Reshaping a minibinder against a Rhodococcus flavin reductase-like protein

The target was a flavin reductase-like domain-containing protein from an unclassified Rhodococcus, and the sequence used may be only one domain of it.

Target sequence: MKSMESHETPMAFNASMLRKSFGHVPSGVVALCALVDEEPVGTVLSTFIPVSLDPPLVAVSLQNGSRTWNTLRDRPRLGVTILSESQGIIARSLAAPGPDRFKDVDYAAFDSDAIRIGGGVGYFECALRSEHQAGDHVLAVMDVHSVDVVTPRLPLVFHCSDFVAIGGKQTAA

Starting minibinder, 79 residues: SDEDIEYYELNYSPEKYPDVDAMMEDIRRQRREKNGGGDSPGGLTDAEFEEFVERTLRQVMEDSERPNRRVRFRRRREQ

Backbone model:
């Protein structure tokens, strides 16, 4: 790419700079999980979005080509667990490459094959409604079929490429 | 146990127990006899796992459309 030597051109972004900048927005951390052929399959995402109350919708953003998403997207139900501040180890395990992401994870598997991770702040049982291409990601919009939230547990936060706790004081909704 | 990883499973059976309180009473009795502090490195303590089981069972029972809905709880054995 040739520069035109104009110092008034828009600031050049690269992926590394943009990723660091995005990291300043704190986000929750969810595990997206289900059984596939009786084996637990899942991943961790920092892109969970509550979308709508009526109908009840949530969304997650997944990288194009995610093998875990390609395996999960056809399941009739998916479990979404909001991870708690004590679950940084589980978040790292579920994010790690390799065949046994669930070795240190306690979970419940329902007849729907959805998985609830134990110890989380909350759980949504979801079904994929639609997918929307968004650059190098797909935005998966999902219907919520059931919900449970465990108060007063505090969430795991993703901030500046690190898993952190919010320090004990809960912000009221 | 499983091939490469040891788990134990608790299987909820609504036919054996009239409600969650009855099942939890039985589970607590059985676990008291084997109190060895079997926590996994990244998993729940015994108390936390028990709370997780009870809360999940109450969620299932409150969703009363399916009287025989099955839930399997998987816990990694510590070792």
């Amino acid at each position: 790419m040739k520069s035109m030597e104009s110092h008034e051109t828009p600031m050049a972004f690269n992926a590394s700079m943009l990723r660091k900048s995005f990291g300043h927005v704190p986000s929750g951390v969810v595990a997206l999980c289900a059984l596939v052929d009786e084996e637990p399959v899942g991943t961790v995402l920092s892109t969970f979005i509550p979308v709508s109350l009526d109908p009840p919708l949530v969304a997650v953003s997944l990288q194009n080509g995610s093998r875990t998403w390609n395996t999960l997207r056809d399941r009739p139900r998916l479990g979404v667990t909001i991870l708690s501040e004590s679950q940084g180890i589980i978040a790292r395990s579920l994010a790690a490459p390799g065949p046994d992401r669930f070795k240190d994870v306690d979970y419940a598997a329902f007849d729907s094959d959805a998985i609830r991770i134990g110890g989380g702040v909350g759980y949504f049982e979801c079904a994929l409604r639609s997918e929307h291409q968004a650059g190098d990601h797909v935005l998966a919009v999902m219907d919520v079929h059931s919900v449970d939230v465990v108060t007063p547990r505090l969430p795991l936060v993703f901030h500046c490429s690190d898993f952190v706790a919010i320090g004990g004081k809960q912000t009221a909704a | 146990s499983d091939e490469d990883i040891e788990y134990y499973e608790l299987n909820y059976s609504p036919e054996k127990y009239p409600d969650v309180d009855a099942m939890m009473e039985d589970i607590r009795r059985q676990r008291r006899e084997k109190n060895g502090g079997g926590d996994s490195p990244g998993g729940l303590t015994d108390a936390e796992f028990e709370e997780f089981v009870e809360r999940t069972l109450r969620q299932v029972m409150e969703d009363s459309e399916r009287p025989n809905r099955r839930v399997r709880f998987r816990r990694r054995r510590e070792q």

The site centred on the target's strand from Tyr107 to Phe110, its flanking loops, and the nearby strands bearing Arg116 and Asp148. The binder paired its second strand with the first of these and laid its second helix alongside. All structures were modelled, and every effect on binding comes from a computed interface score rather than an experiment.

Each mutant was compared with the parent, the best design up to that point. Swapped residues always belong to the binder, and the partners they touch belong to the target.

1. The first mutant combined F52W and R76D. Phe52, on the binder's helix, had nestled against Tyr107, Ala108, Arg116, Ile117 and Gly118. Arg76, on its strand, had hydrogen-bonded to the Lys103 backbone and, through its own backbone, to Asp106. The result was a large predicted loss, with no reliable model of the complex. Tryptophan may have been too bulky, or aspartate repelled by the target's Asp104 and Asp106.

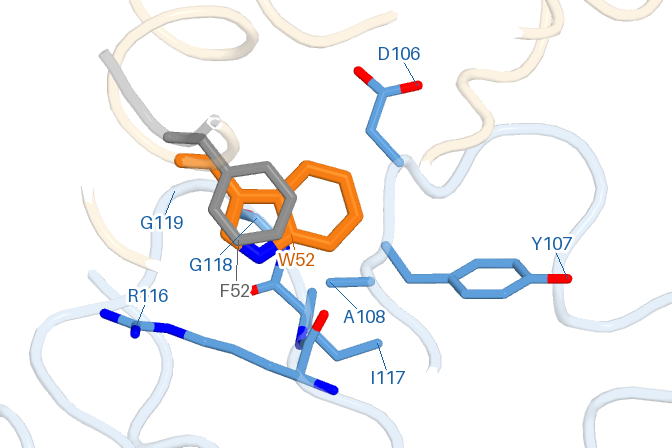
F52W overlaid on the parent's pose near Tyr107, Ala108 and Arg116, with the old side chain gray, the new one orange and target residues blue. Here and below, any dashes link polar atoms that lie close in one sampled model; the description keeps to bonds found in a majority of the models.

2. Next came F49I, E51D, R74G and R76F. On the helix, Phe49 had rested on Asp106 and Glu51 had formed a salt bridge with Arg153. On the strand, Arg74 had paired with and lain against Tyr107, while Arg76 held Lys103. This mutant was predicted to bind far worse and could not be placed with confidence. Glycine favors strands poorly and could have loosened the pairing.

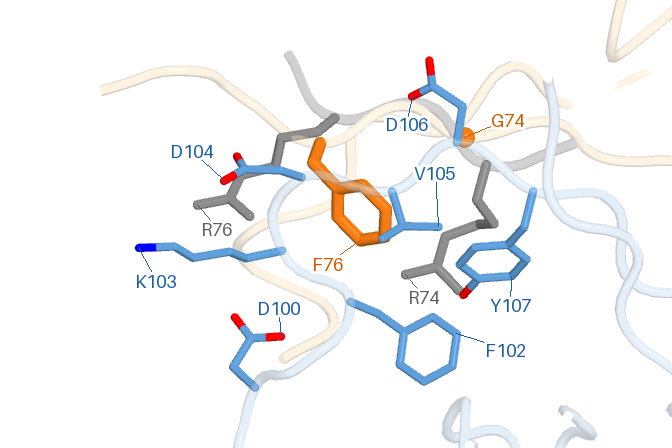
R76F and R74G on the parent's pose, beside target Lys103, Asp106 and Tyr107.

3. P41L, F49Q, Q59N and F73I were made together. Pro41, in a loop, had grazed Ile89 and Asp104, and Phe49 had touched Asp106. Gln59, on the helix, had hydrogen-bonded to Arg116, and Phe73, on the strand, had covered Ala108. The mutant was far inferior by the score, and its pose was uncertain. Two aromatic rings went at once, so lost packing was one possible cause.

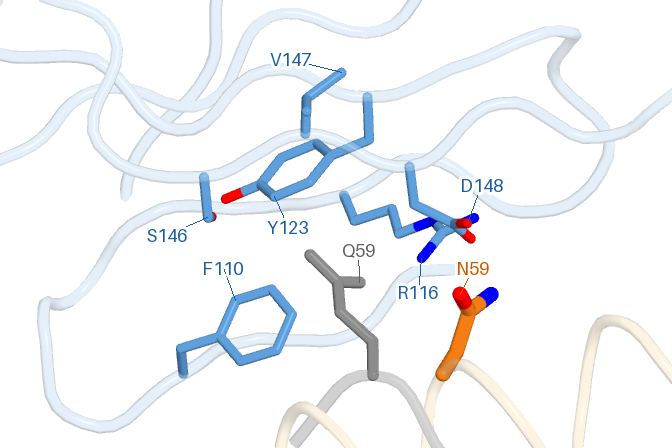
Q59N on the parent's pose, near target Arg116, Tyr123 and Asp148.

4. F49V and E51R altered the helix residues that met Asp106 and Arg153, respectively. A large predicted loss followed, with no dependable pose. Arginine in place of glutamate would set a positive charge near the target's Arg153, though the smaller valine could equally have been responsible.

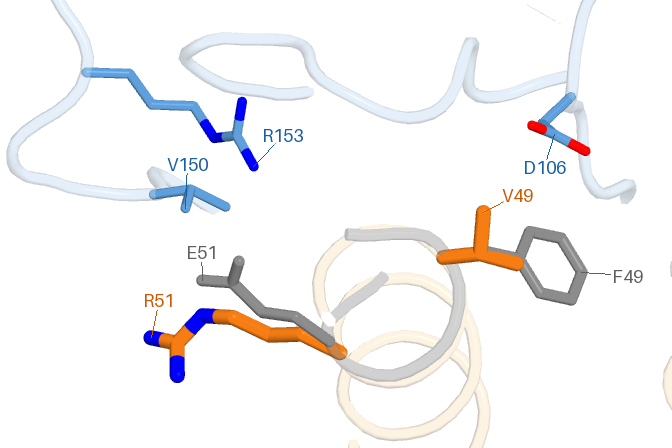
F49V and E51R with target Asp106, Val150 and Arg153.

5. F49I was paired with R72Y. Phe49 had leaned on Asp106, while Arg72, on the strand, had made a salt bridge with Glu38 and a backbone pairing with Ala109. Predicted binding was much worse, and no convincing complex emerged. Tyrosine could in principle keep the pairing but not the salt bridge, although its effect could not be separated from that of F49I.

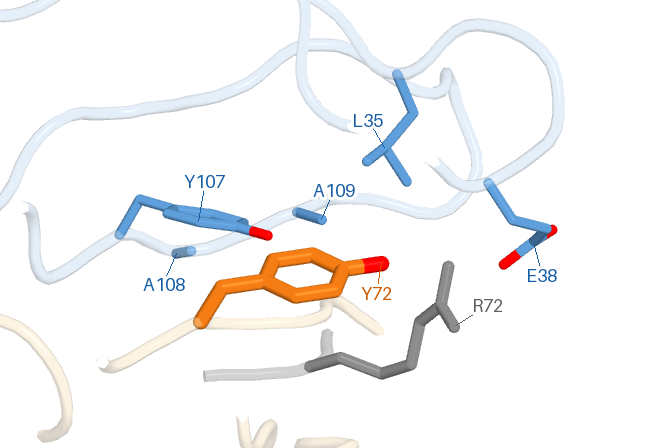
R72Y on the parent's pose, near target Glu38 and Ala109.

6. This mutant carried I5M, E51R, F52V and R69H. Ile5, in the first strand, had no lasting target contact. Glu51 had bridged to Arg153, Phe52 had filled the patch around Ala108, and Arg69 had lain on Phe110 while forming salt bridges with Asp111 and Glu125. The score rated it far inferior, and its placement was unresolved. Valine probably covered too little of the patch, and three salt bridges were also put at risk.

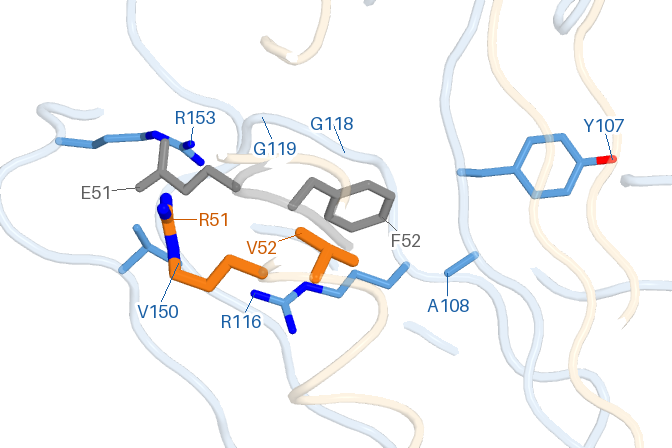
F52V and E51R with target Ala108, Arg116 and Arg153.

7. L44Q, F49N, F52T and R76K were tried together. Leu44, in a loop, had packed against Asp106 and Gly118, with a backbone hydrogen bond to Asp106. Phe49 and Phe52 had covered adjoining surface, and Arg76 had reached Lys103. The predicted loss was large, and no trustworthy pose was found. Turning three hydrophobic side chains polar seemed a likelier cause than the conservative lysine swap.

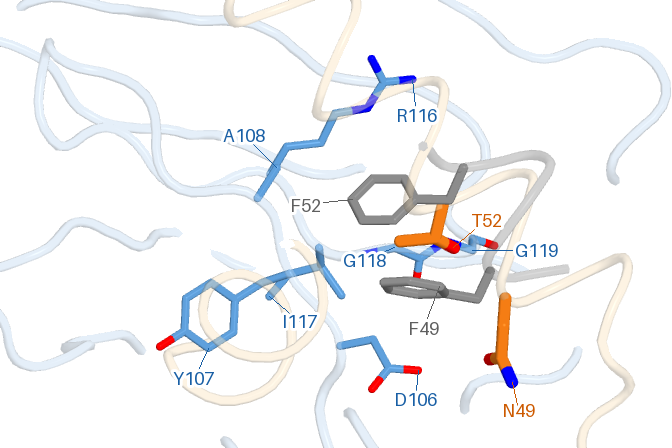
F52T and F49N on the parent's pose, near target Asp106, Ala108 and Gly118.

8. The swaps here were Y7W, T56Y, R74Y and R76L. Tyr7 had no steady partner, Thr56 on the helix had touched Phe110, and the two arginines had engaged Tyr107, Lys103 and Asp106. The mutant was predicted to bind much worse, without a well-defined pose. Tyrosine may have crowded Phe110, and two positive charges had been removed beside an acidic target loop.

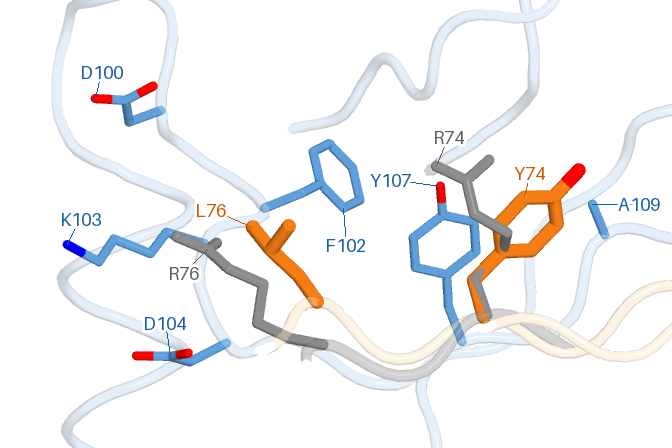
R74Y and R76L with target Lys103, Asp104 and Tyr107.

9. F49V returned, now with E51K, replacing the residues that had contacted Asp106 and Arg153. The mutant proved far inferior by the score and could not be positioned reliably. Lysine reversed the charge just as arginine had in mutant 4, but both mutants shared F49V, so charge repulsion and lost packing remained equally plausible.

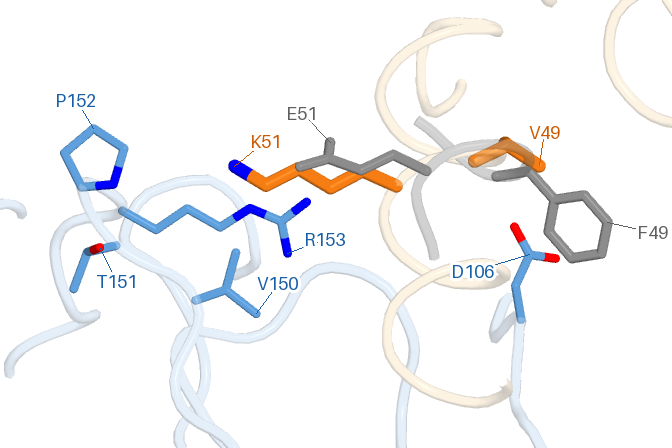
F49V and E51K on the parent's pose, near target Asp106 and Arg153.

10. Y7F, F52Y, R55V and R76E came next. Tyr7 had made no regular contact, Phe52 had sat on the Ala108 patch, and Arg76 had held Lys103. Arg55, on the helix, had formed a salt bridge with Asp148, bonded to the Val149 backbone and touched Val150, despite lying near the like-charged Arg116. The outcome was a large predicted loss with no credible pose. The tyrosine hydroxyl may not have fitted the patch, and glutamate, like aspartate earlier, would face an acidic loop.

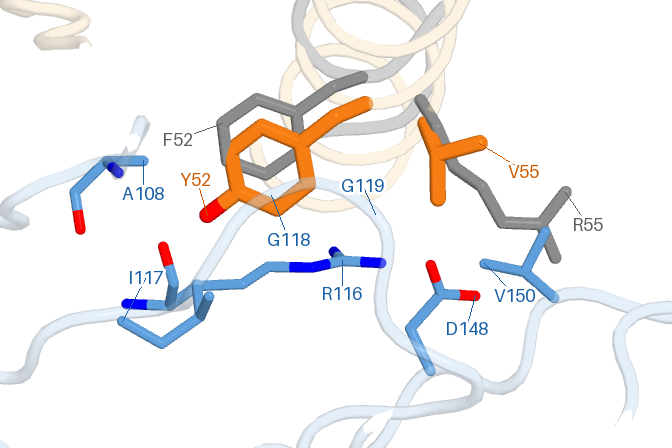
F52Y and R55V on the parent's pose, near target Arg116, Asp148 and Val150.

11. This mutant combined I5Y, F49Y, V71I and R72K. Ile5 had lacked a stable partner, Phe49 had met Asp106, Val71 on the strand had touched Phe110, and Arg72 had bridged to Glu38. It was predicted to bind far worse, and its pose was unreliable. All three interface swaps were chemically mild, and the known contacts offered no clear explanation.

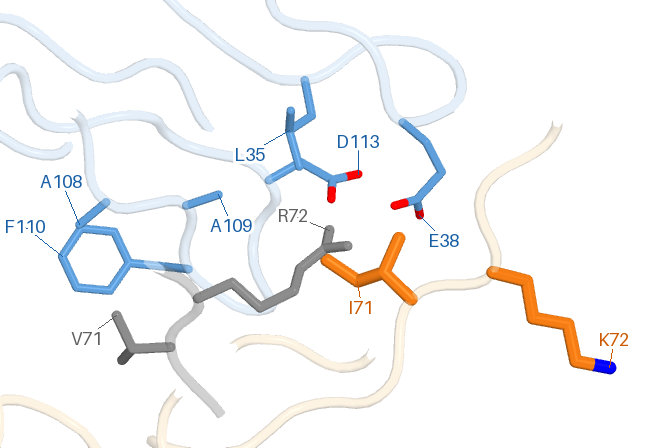
R72K and V71I on the parent's pose, near target Glu38, Ala109 and Phe110.

12. Q59Y was joined by R70Q, R72L and F73M. Gln59 had bonded to Arg116, and the three strand residues had engaged Asp111, Glu38 with Ala109, and Ala108, respectively. By the score the mutant was greatly inferior, with no settled placement. The strand had given up two positive charges near target acids as well as an aromatic ring, any of which might have mattered.

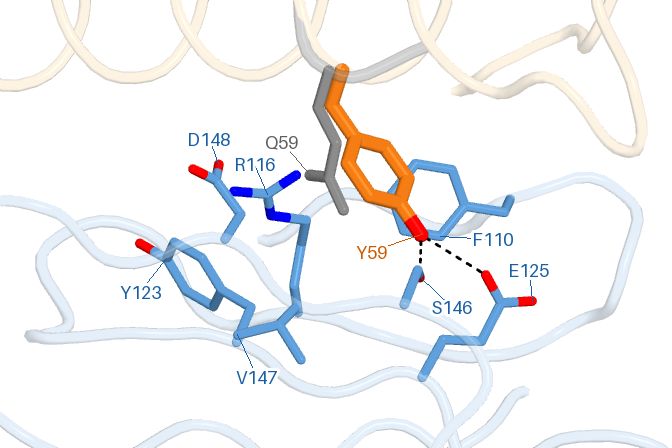
Q59Y with target Arg116, Tyr123 and Asp148.

13. E51Y and R72W replaced the salt-bridge partners of Arg153 and Glu38. Another large predicted loss resulted, again without a dependable complex. Neither aromatic side chain could supply the missing charge. Lysine had not sufficed in mutant 11 either, so arginine's longer reach at position 72 may have mattered, although it was never swapped alone.

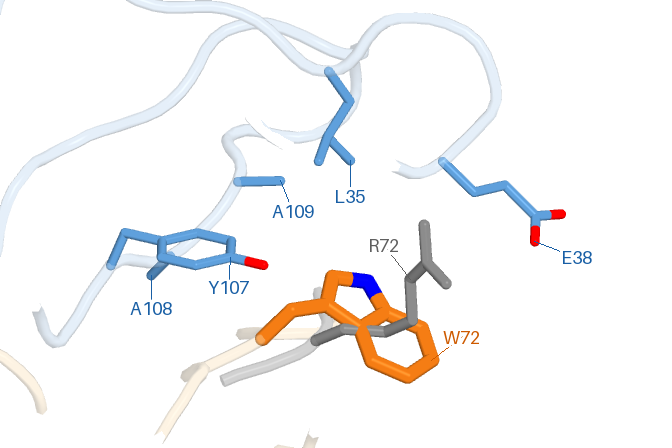
R72W with target Leu35, Glu38 and Ala109.

14. G42H, Q59L, S64P and R75K were introduced together. Among the loop residues, Gly42 had only brushed Ile89, Ile90 and Asp104, and Ser64 had no consistent contact. Gln59 had bonded to Arg116, and Arg75, on the strand, had rested on Asp106. This was a predicted gain, and the mutant became the parent. His42 now packed against Ile89 and Asp104, and Leu59 against Tyr123, Ser146 and Asp148. Lys75 stayed on Asp106, while Pro64 had no steady partner. Elsewhere in the binder, Thr56 took over hydrogen bonding to Arg116, and Arg74 gained bonds to the Phe102 and Val105 backbones. Phe49 left Asp106, and Arg69 lost its packing on Phe110 and its bridge to Asp111. The added packing and hydrogen bonds plausibly outweighed these losses, but no single swap could be credited.

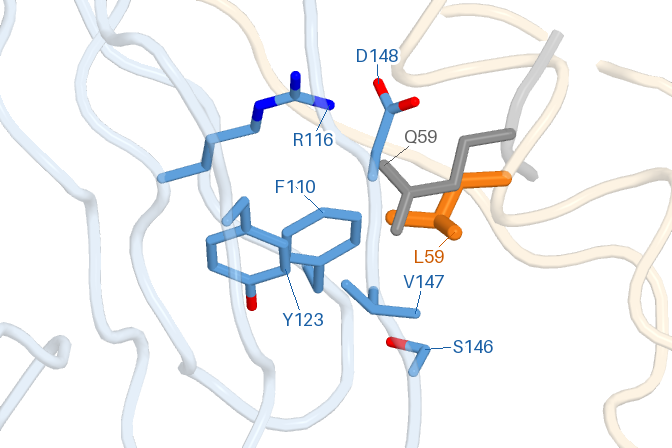
Q59L with target Arg116, Tyr123, Ser146 and Asp148.

15. R55I and R70W were made on the new parent, in which Arg55 still engaged Asp148, Val149 and Val150, and Arg70 only skimmed Asp111. Predicted binding was essentially unchanged, so the parent was kept. Ile55 packed against Arg116 and Val150, while Trp70 lay on Phe110 and Asp111 and paired with the Asp111 backbone. The binder's Leu59 lost touch with Ser146. New packing and relief from repulsion by Arg116 may have offset the lost polar bonds.

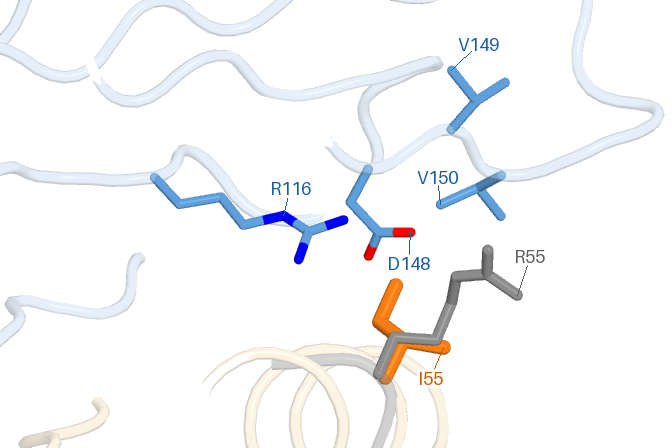
R55I with target Arg116, Asp148 and Val150.

16. R55Y and K75N replaced the arginine that bridged to Asp148 and the lysine that rested on Asp106. The mutant was predicted to bind far worse and was set aside. Tyr55 hydrogen-bonded to Asp148 and packed against it and Val150, while Asn75 hydrogen-bonded to Asp106. The binder's Arg69 and Arg70 picked up contacts, but Leu59 lost Tyr123 and Ser146, and Val60 lost Phe110. Since isoleucine had been tolerated at position 55, the ring may have displaced the helix, or the charge at position 75 may have been needed.

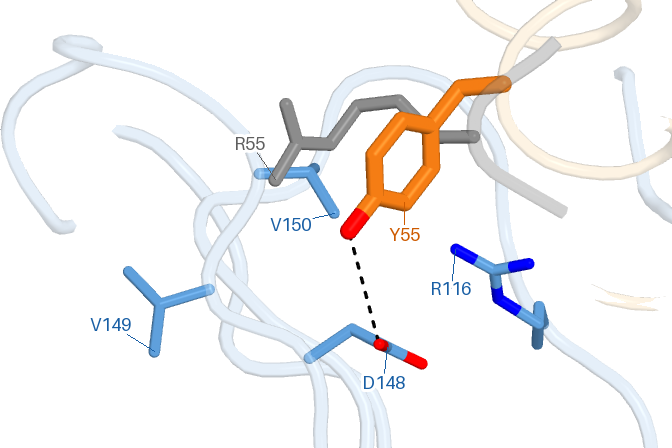
R55Y with target Arg116, Asp148 and Val150.

17. E54R was combined with R76K. Glu54, on the helix, had no persistent contact. Arg76 had bonded to the Lys103 backbone, packed and formed a salt bridge with Asp104, and bonded through its own backbone to Asp106. The mutant was far superior by the score and became the parent. Arg54 found no steady partner, and Lys76 kept only the backbone bond. The binder's Lys75 gained a salt bridge with Asp106 and its Arg55 packed against Asp148, while Leu59 left Ser146. These contacts did not readily explain so large a predicted gain, though added positive charge might have suited the acidic site. R76K had also been in mutant 7, where its companion swaps now looked the likelier problem.

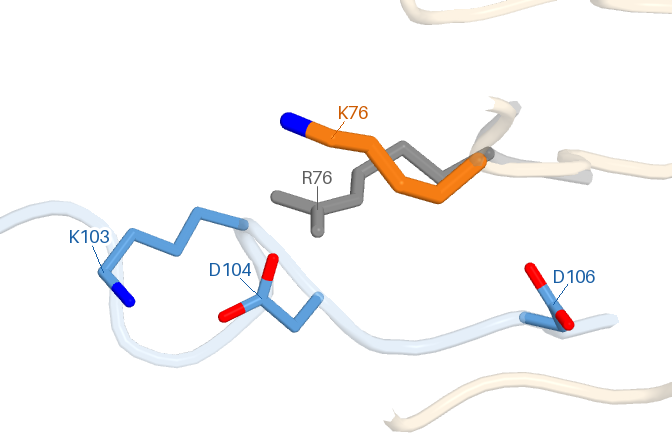
R76K with target Lys103, Asp104 and Asp106.

18. S40K, R55F, T56W and R69Y were applied to this parent. Ser40, in a loop, had lightly touched Asp104, as Arg69 had Asp111. Arg55 had held Asp148, Val149 and Val150, and Thr56 had touched Phe110 and bonded to Arg116. The predicted loss was large, with no reliable pose, and the swaps were dropped. Rings at positions 55 and 56 may have crowded the helix off the target, consistent with mutants 16 and 8.

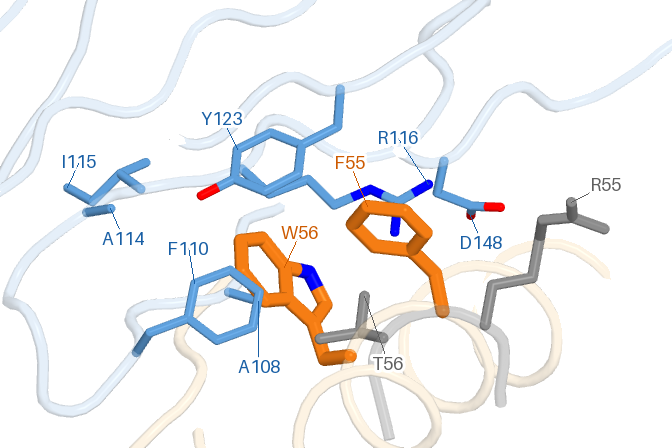
R55F and T56W on the parent's pose, near target Phe110, Arg116 and Asp148.

The best design overall was mutant 17, which carried G42H, E54R, Q59L, S64P, R75K and R76K. It was predicted to bind far better than the starting design, and its interface was modelled with confidence.

Final sequence: SDEDIEYYELNYSPEKYPDVDAMMEDIRRQRREKNGGGDSPHGLTDAEFEEFVRRTLRLVMEDPERPNRRVRFRKKREQ

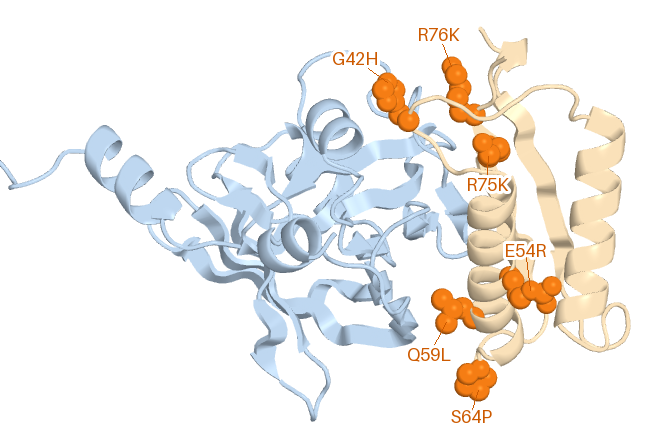
The final complex, with the target pale blue, the binder pale orange and the side chains that differ from the start as orange spheres.

Because swaps always came in groups, the preferences at single positions are inferences. The predictions favored a binder strand paired through positions 70, 72 and 74 with the target's Asp111, Ala109 and Tyr107. Along it they favored positive side chains: Arg72 for Glu38, Arg74 for the loop backbone at Phe102, Lys103 and Val105, and lysines at 75 and 76 beside Asp106.

They also favored close-fitting nonpolar packing, with the binder's Phe52 and Phe73 over Ala108, Leu44 against Gly118, Val60 and Val71 on Phe110, and Leu59 against Tyr123. His42 extended the contact to Ile89. Position 56 suited a small hydrogen-bonding residue for the target's Arg116. Position 55 suited arginine for Asp148, although isoleucine was tolerated alongside R70W.

The predictions argued against aromatic rings at binder positions 55 and 56, acidic or hydrophobic residues at 76, and replacing Phe52, Arg72 or Arg74. Every mutant that altered Phe49 or Glu51 was also predicted to bind far worse, so both are best left alone, even though neither held a steady target contact in the final model.